A histidine sits on one of the target's helices, between an arginine and a tyrosine, offering a binder both a ring to lean on and hydrogen-bonding groups. The target is a LytTR family DNA-binding domain-containing protein from Bacillales, and the binder is a 90-residue minibinder. Every structure and binding outcome here is a computational prediction, not a measurement.

Target sequence: MLIQLSDIEVITSLGHLSQISTSEGKKYYFNKKLKELTYLEKHLFYRINQSTILNVDDIISFNVSANSRLEVVTKKQNTYLVSRHYAKNIKERLS

Starting binder: SSDAVVRKFAGASDAELREVAEDVVEELEDHRIEPTVYSIVKILANFYRLDDDADEVAAEFAAKLAAGEFDEEEGAGALRLLEYVFELTQ

Computed backbone of the complex, before any changes:
Amino acid sequence: MLIQLSDIEVITSLGHLSQISTSEGKKYYFNKKLKELTYLEKHLFYRINQSTILNVDDIISFNVSANSRLEVVTKKQNTYLVSRHYAKNIKERLS
Amino acid sequence: SSDAVVRKFAGASDAELREVAEDVVEELEDHRIEPTVYSIVKILANFYRLDDDADEVAAEFAAKLAAGEFDEEEGAGALRLLEYVFELTQ
Repeated sequence: MLIQLSDIEVITSLGHLSQISTSEGKKYYFNKKLKELTYLEKHLFYRINQSTILNVDDIISFNVSANSRLEVVTKKQNTYLVSRHYAKNIKERLS
Repeated sequence: SSDAVVRKFAGASDAELREVAEDVVEELEDHRIEPTVYSIVKILANFYRLDDDADEVAAEFAAKLAAGEFDEEEGAGALRLLEYVFELTQ
């Protein structure tokens, strides 16, 4: 079973596993930590907090919340809160 | 290695350490992670890509701290950063 990188919306850490969610809403579970998937952190996948790597091509809108935190919305209408540390790099891509 | 954490904050100003501490606390609170030497150093290792394995860096740092194996001058920045995180999370 093959997953195209462009079909991935988000990769999330779940304890000892990583969950890959596709833009179609399918979920796949790998017995690998987020670190072992770091080769996916190139120009398409950005880490947005300690538990989450996001496909930036899947982002359709973004805003700054009341606490000056960056929030992004994906094609599937999921909302993700971006940590201030990680927001610096993704803001450049969104500009 | 845990030495990269020590070097990263060697010579860091108090203002820089406080800013980093606030960013660490944000991650801890967002994920409901208990503040420990291990969890704080793991976040730092991920923030600055200090090693391929943040868990290994955090474990090594915690072990060296418990053993008193840090140079007091070179390690002062990292230790003050830890103190600031603990103060903010009380």

That histidine is target H85. Replacements are always in the binder, and each mutant is compared with the working design, the best so far.

## Mutant 1

Problem: Is I43Y+Y48W+D52E a help, a hindrance, or neither?

Solution: A large predicted hindrance. In the working design, helix 3 rests I43 against target Q50 and Y48 against target H85, while loop residue D52 grazes target K35. The mutant has no reliable docking. Larger rings may crowd the interface, but no single replacement can be blamed.

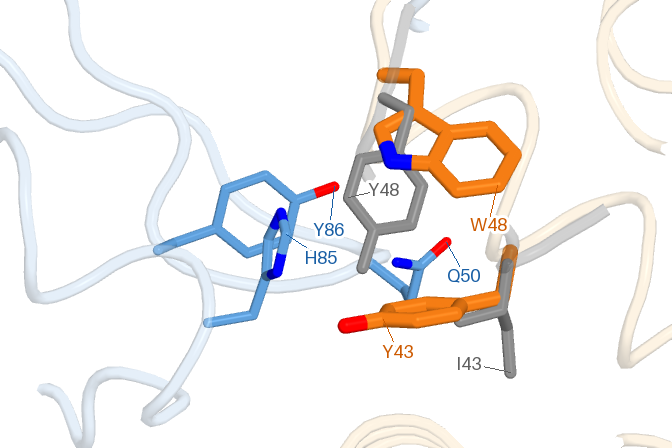
I43Y and Y48W overlaid on the earlier pose near target Q50, H85 and Y86, with old side chains gray, new ones orange and target residues blue. In every panel, a dashed line is a polar contact in that particular model; only those that persist from model to model count as bonds in the text.

## Mutant 2

Problem: Does E26M+D55Y bring stronger binding?

Solution: No, predicted binding weakens greatly. E26, on helix 2, forms salt bridges with target R69 and R84, and D55, on helix 4, forms one with target K33. Neutral side chains cannot keep these charge pairs, which may be why the model finds no convincing placement.

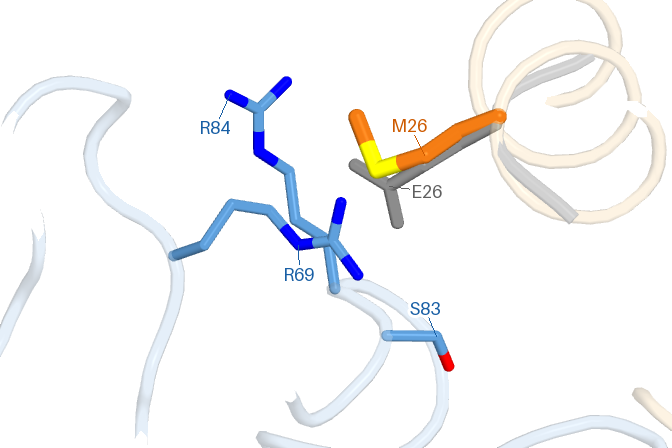
E26M overlaid on the earlier pose, with target R69, S83 and R84.

## Mutant 3

Problem: True or false: D23N+F47L+D51N binds less tightly than the working design.

Solution: True, far less tightly in the prediction. D23 on helix 2 and F47 on helix 3 both lie against target H85, F47 also meets target Y86, and loop residue D51 brushes target K35. Two charges and an aromatic ring go at once, leaving the pose uncertain and the cause unresolved.

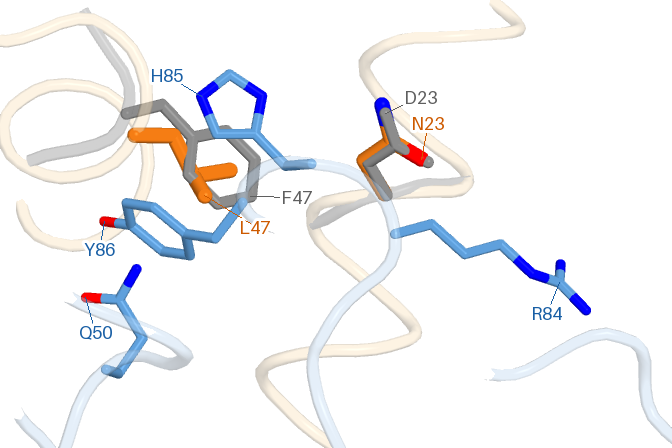
F47L and D23N overlaid on the earlier pose, with target R84, H85 and Y86.

## Mutant 4

Problem: Suppose D23E+E26Y were present. Would the binder be poorer?

Solution: Yes, much poorer as modelled, with no dependable pose. Position 23 stays acidic beside target H85, but tyrosine removes the charge between target R69 and R84. That loss is the likelier cause, though it is not isolated.

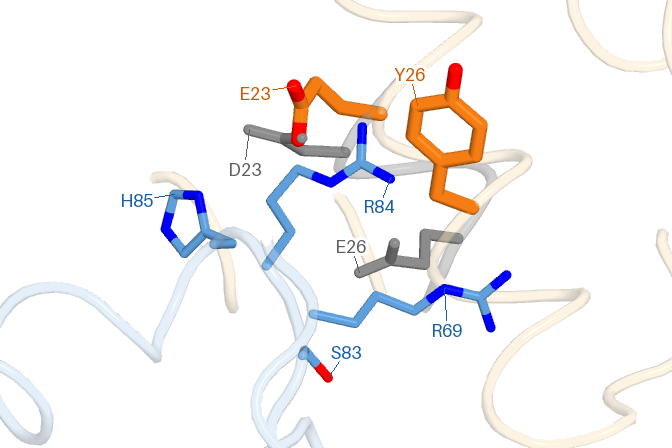
E26Y and D23E with target R69, R84 and H85.

## Mutant 5

Problem: I need a binder at least as good as the working design. Does D23L+D55N qualify?

Solution: No, it is predicted to fall short. L23 touches target R84 as well as H85, but N55 only skims target K33, where D55 made a salt bridge. The extra packing apparently cannot repay the loss of two acids facing a basic surface.

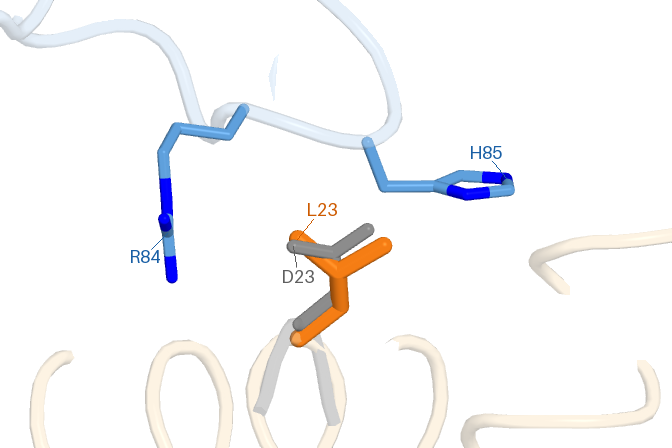
D23L with target R84 and H85.

## Mutant 6

Problem: Claim: F47M improves the binder. Agree or disagree?

Solution: Disagree; it is expected to bind worse. M47 keeps the packing and backbone hydrogen bond with target H85 but no longer rests on target Y86, and binder N46 loses its backbone hydrogen bond to that tyrosine. In this setting, the flexible chain seems to support Y86 less well than a ring.

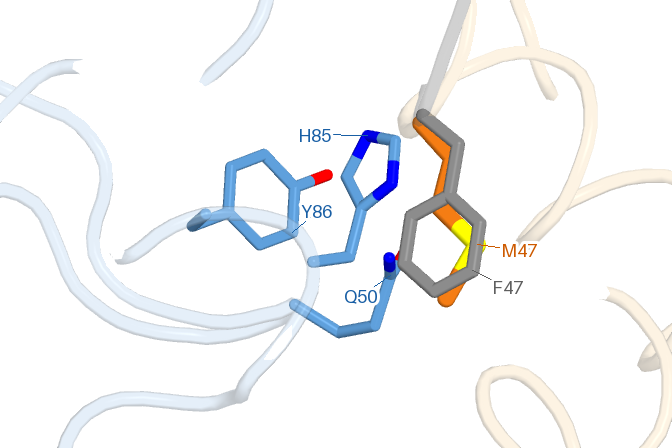
F47M with target Q50, H85 and Y86.

## Mutant 7

Problem: What is the verdict on E27M: help, hindrance, or neither?

Solution: A severe hindrance in the model. E27, on helix 2, nestles against target N49 and Q50 and hydrogen-bonds to target S83 and the Q50 backbone. Methionine has similar reach but no carboxylate, and no credible docking remains, suggesting that the polar tip matters.

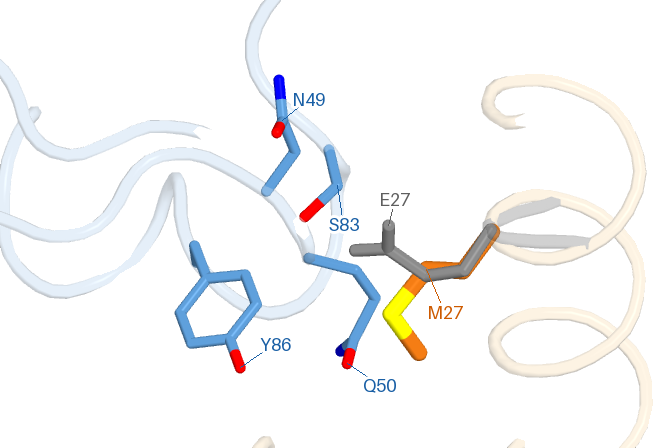
E27M overlaid on the earlier pose, with target N49, Q50 and S83.

## Mutant 8

Problem: Does A54V strengthen binding?

Solution: No; predicted binding about matches the working design, which keeps alanine. Either residue at this helix 4 position only grazes target K35, so the added methyl groups have little to engage.

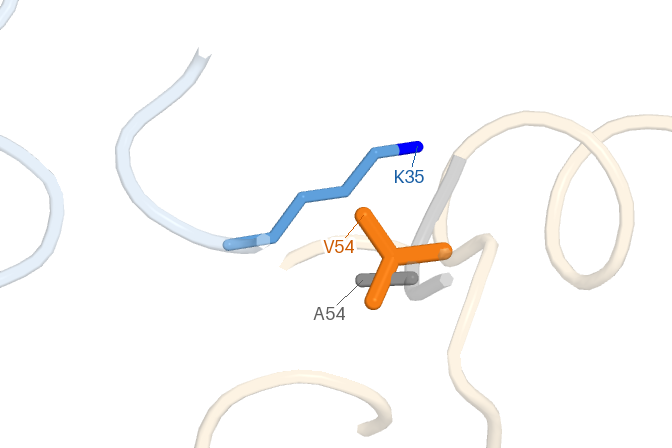
A54V with target K35.

## Mutant 9

Problem: True or false: N46D+F47R loosens binding.

Solution: True, and the computed loss is large. N46, on helix 3, lies against target R47, hydrogen-bonds to target Q50 and makes a backbone hydrogen bond with target Y86. Aspartate lacks its amide donor, while arginine puts charge where a ring met target H85 and Y86. Either could explain the unsettled pose.

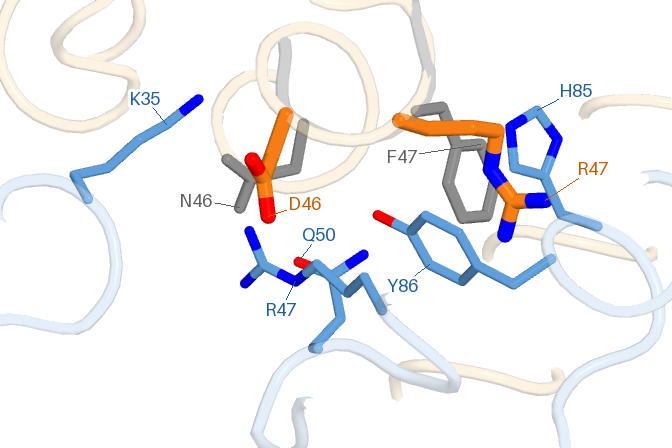
N46D and F47R overlaid on the earlier pose, with target R47, Q50, H85 and Y86.

## Mutant 10

Problem: With F47I+A54L+D55Y, would the binder be poorer?

Solution: Yes, far poorer by prediction, and it cannot be placed reliably. Branched isoleucine may fit badly against target H85 and Y86, tyrosine forfeits the salt bridge to target K33, and leucine adds bulk near target K35. Their effects cannot be separated.

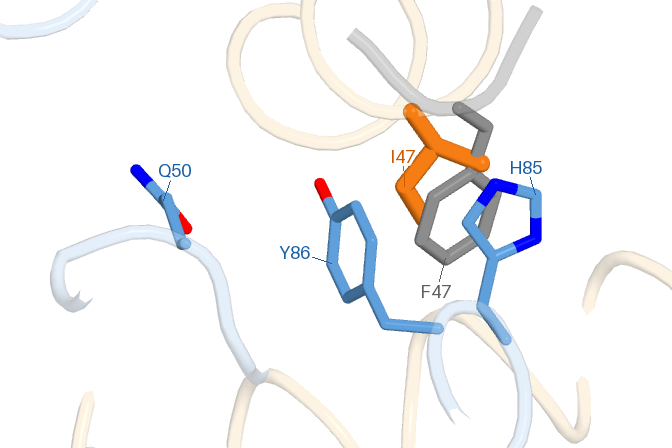
F47I with target Q50, H85 and Y86.

## Mutant 11

Problem: Does D23F at least match the working design?

Solution: No, it is expected to fall far short. Replacing the small acid beside target H85 with a large hydrophobic ring is enough to leave the docking in doubt. Crowding, lost charge or both may be responsible.

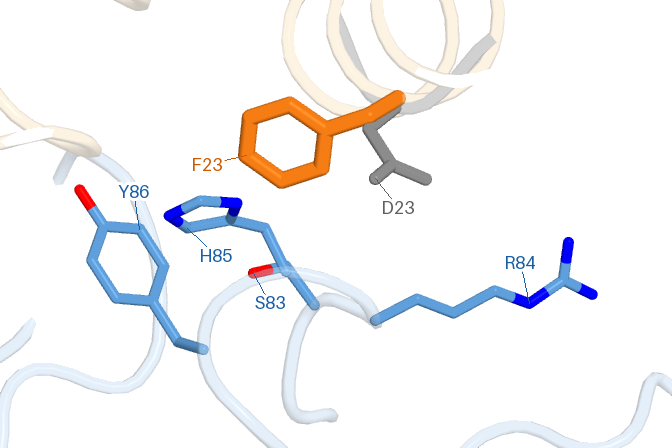
D23F overlaid on the earlier pose, with target R84, H85 and Y86.

## Mutant 12

Problem: Claim: E26M+K42R+I43M is the better binder. Agree or disagree?

Solution: Disagree; its predicted binding is much worse, without a trustworthy pose. On helix 3, K42 brushes target Q50 and I43 sits against it. Their replacements are fairly conservative, so suspicion falls on losing E26's salt bridges to target R69 and R84, though without proof.

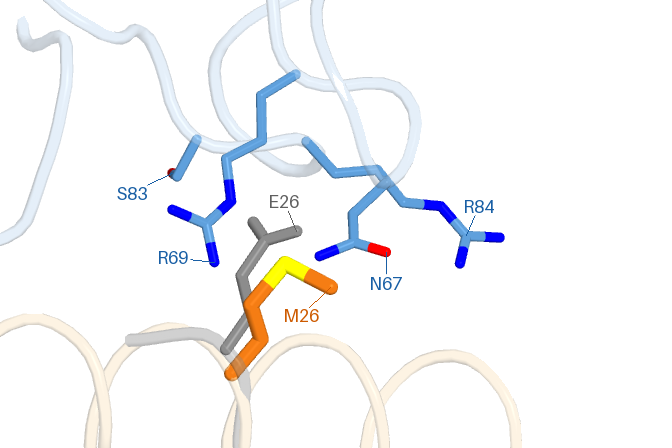
E26M with target R69, S83 and R84.

## Mutant 13

Problem: Does K42D help, hinder, or do neither?

Solution: It helps in the prediction, and joins the working design. Where lysine hardly reached target Q50, aspartate hydrogen-bonds to it, and binder H31 gains a hydrogen bond to the backbone of target S51. A short acceptor plausibly suits the glutamine's amide better than a long, positive chain.

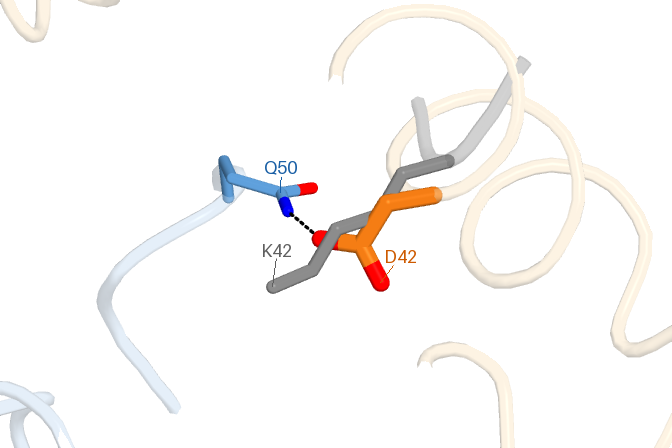
K42D with target Q50.

## Mutant 14

Problem: Does E27Y+D53L bring tighter binding?

Solution: No, modelled binding weakens sharply, and the pose becomes unreliable. Loop residue D53 scarcely meets target K35, whereas E27 hydrogen-bonds to target Q50 and S83. Given mutant 7, losing that glutamate is the probable cause.

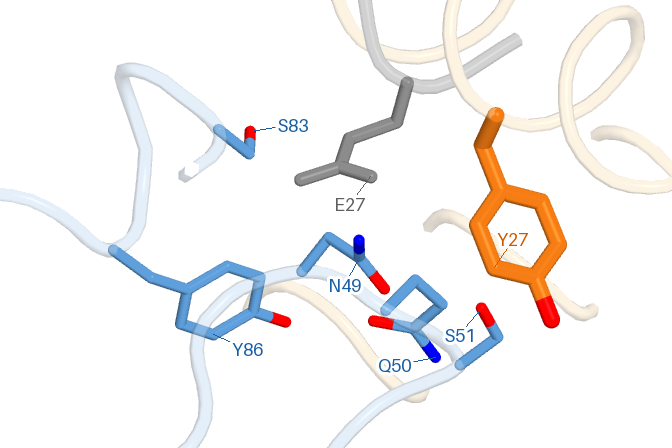
E27Y with target N49, Q50 and S83.

## Mutant 15

Problem: True or false: Y38R binds less tightly.

Solution: False; predicted binding is roughly equal. Neither side chain at this helix 3 position holds a steady target contact here. Binder E22 gains a backbone hydrogen bond to target R84 without clear benefit, and Y38 stays.

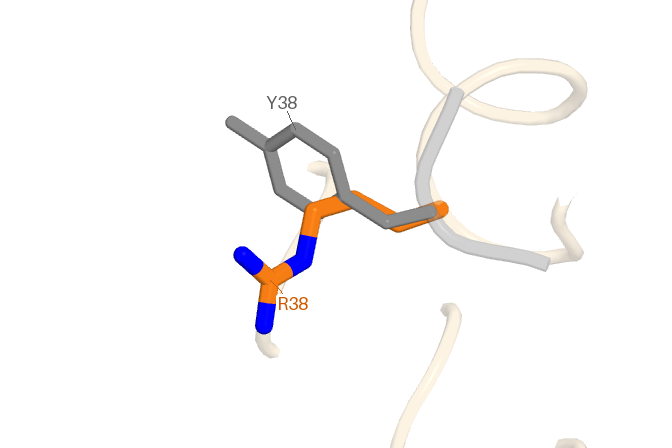
Y38R, with no target residue close enough to draw.

## Mutant 16

Problem: Suppose H31E+F47M+F70E were present. Would binding suffer?

Solution: No, it is predicted to improve, and all three enter the working design. On helix 2, E31 keeps H31's packing on target Q50 and a hydrogen bond to target S51, but gives up target N49. Unlike in mutant 6, M47 retains both target H85 and Y86. Loop position 70 has no lasting target contact before or after.

Binder L50 gains a backbone hydrogen bond to target K35, while D55 loses its salt bridge to target K33. These contacts do not clearly explain the gain. Added negative charge may suit the basic site, but no replacement earns individual credit.

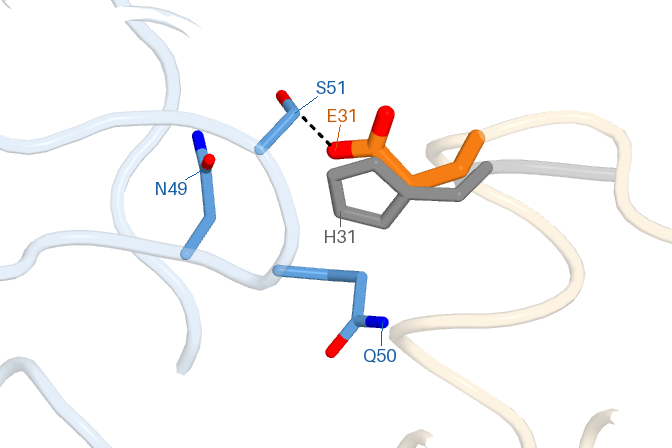
H31E with target N49, Q50 and S51.

## Mutant 17

Problem: The bar is the working design. Does E27A+Y48R clear it?

Solution: No, it misses by a wide predicted margin and has no well-defined docking. Alanine cannot make E27's hydrogen bonds to target Q50 and S83, and arginine replaces the ring against target H85. Either change might suffice.

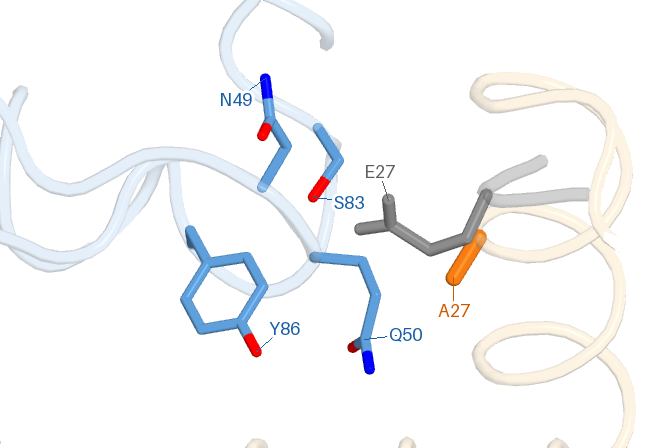
E27A with target N49, Q50 and S83.

## Mutant 18

Problem: Claim: V5L+R49E binds better. Agree or disagree?

Solution: Agree, as computed, and both are carried forward. Position 5, on helix 1, makes no regular target contact either way. Loop residue R49 lies against target T38 and forms a salt bridge with target E41, whereas E49 merely grazes target Y39. The lost contacts do not explain an improvement; overall charge or a steadier binder fold might.

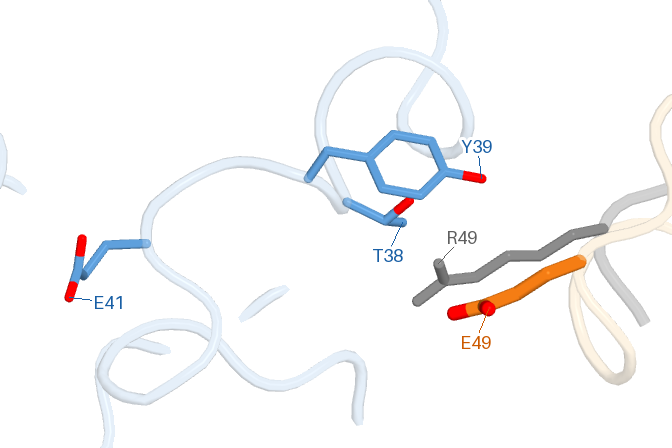
R49E with target T38, Y39 and E41.

## Mutant 19

Problem: Is Y48T a help, a hindrance, or neither?

Solution: A major predicted hindrance. Threonine loses the tyrosine's contact with target H85. Binder M47 also stops packing on target Y86, and binder N46 loses its backbone hydrogen bond there. The ring appears to brace this whole stretch of helix 3.

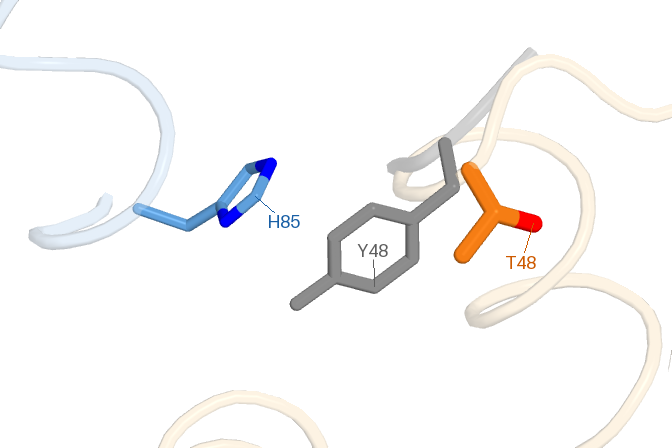
Y48T with target H85.

## What the target wants

The best design is mutant 18, carrying V5L+H31E+K42D+F47M+R49E+F70E. It is predicted to bind far better than the start, with a confidently modelled interface.

Final binder: SSDALVRKFAGASDAELREVAEDVVEELEDERIEPTVYSIVDILANMYELDDDADEVAAEFAAKLAAGEEDEEEGAGALRLLEYVFELTQ

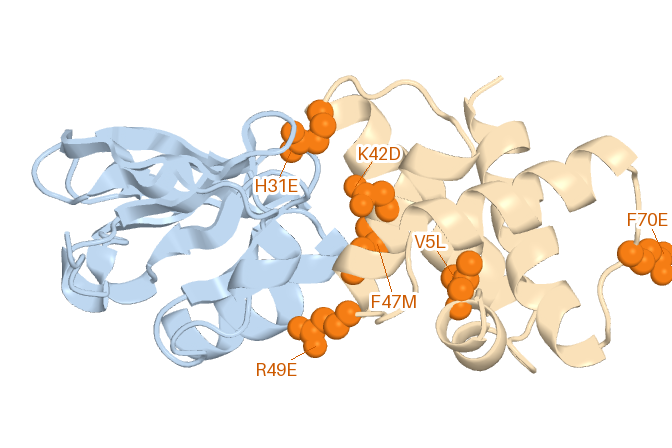
The final complex, with the target pale blue, the binder pale orange and side chains that differ from the start as orange spheres.

On binder helix 2, the predictions favor acids: E27 hydrogen-bonding to target Q50 and S83, E26 paired with target R69 and R84, and small D23 beside target H85. E26 is never replaced alone, so its importance is inferred. D30, never varied, also pairs with target R69, and E31 bonds to target S51.

On helix 3, they favor a short acceptor, D42, joining I43 and N46 around target Q50, and the ring of Y48 against target H85. Position 47 appears to need a hydrophobic side chain reaching both target H85 and Y86, which phenylalanine supplies and methionine manages only in some settings.

The predictions argue against removing the carboxylate at 26 or 27, putting a bulky hydrophobe at 23, or shrinking Y48. The binder's salt bridges to target K33 and E41 appear dispensable, since the best design has neither.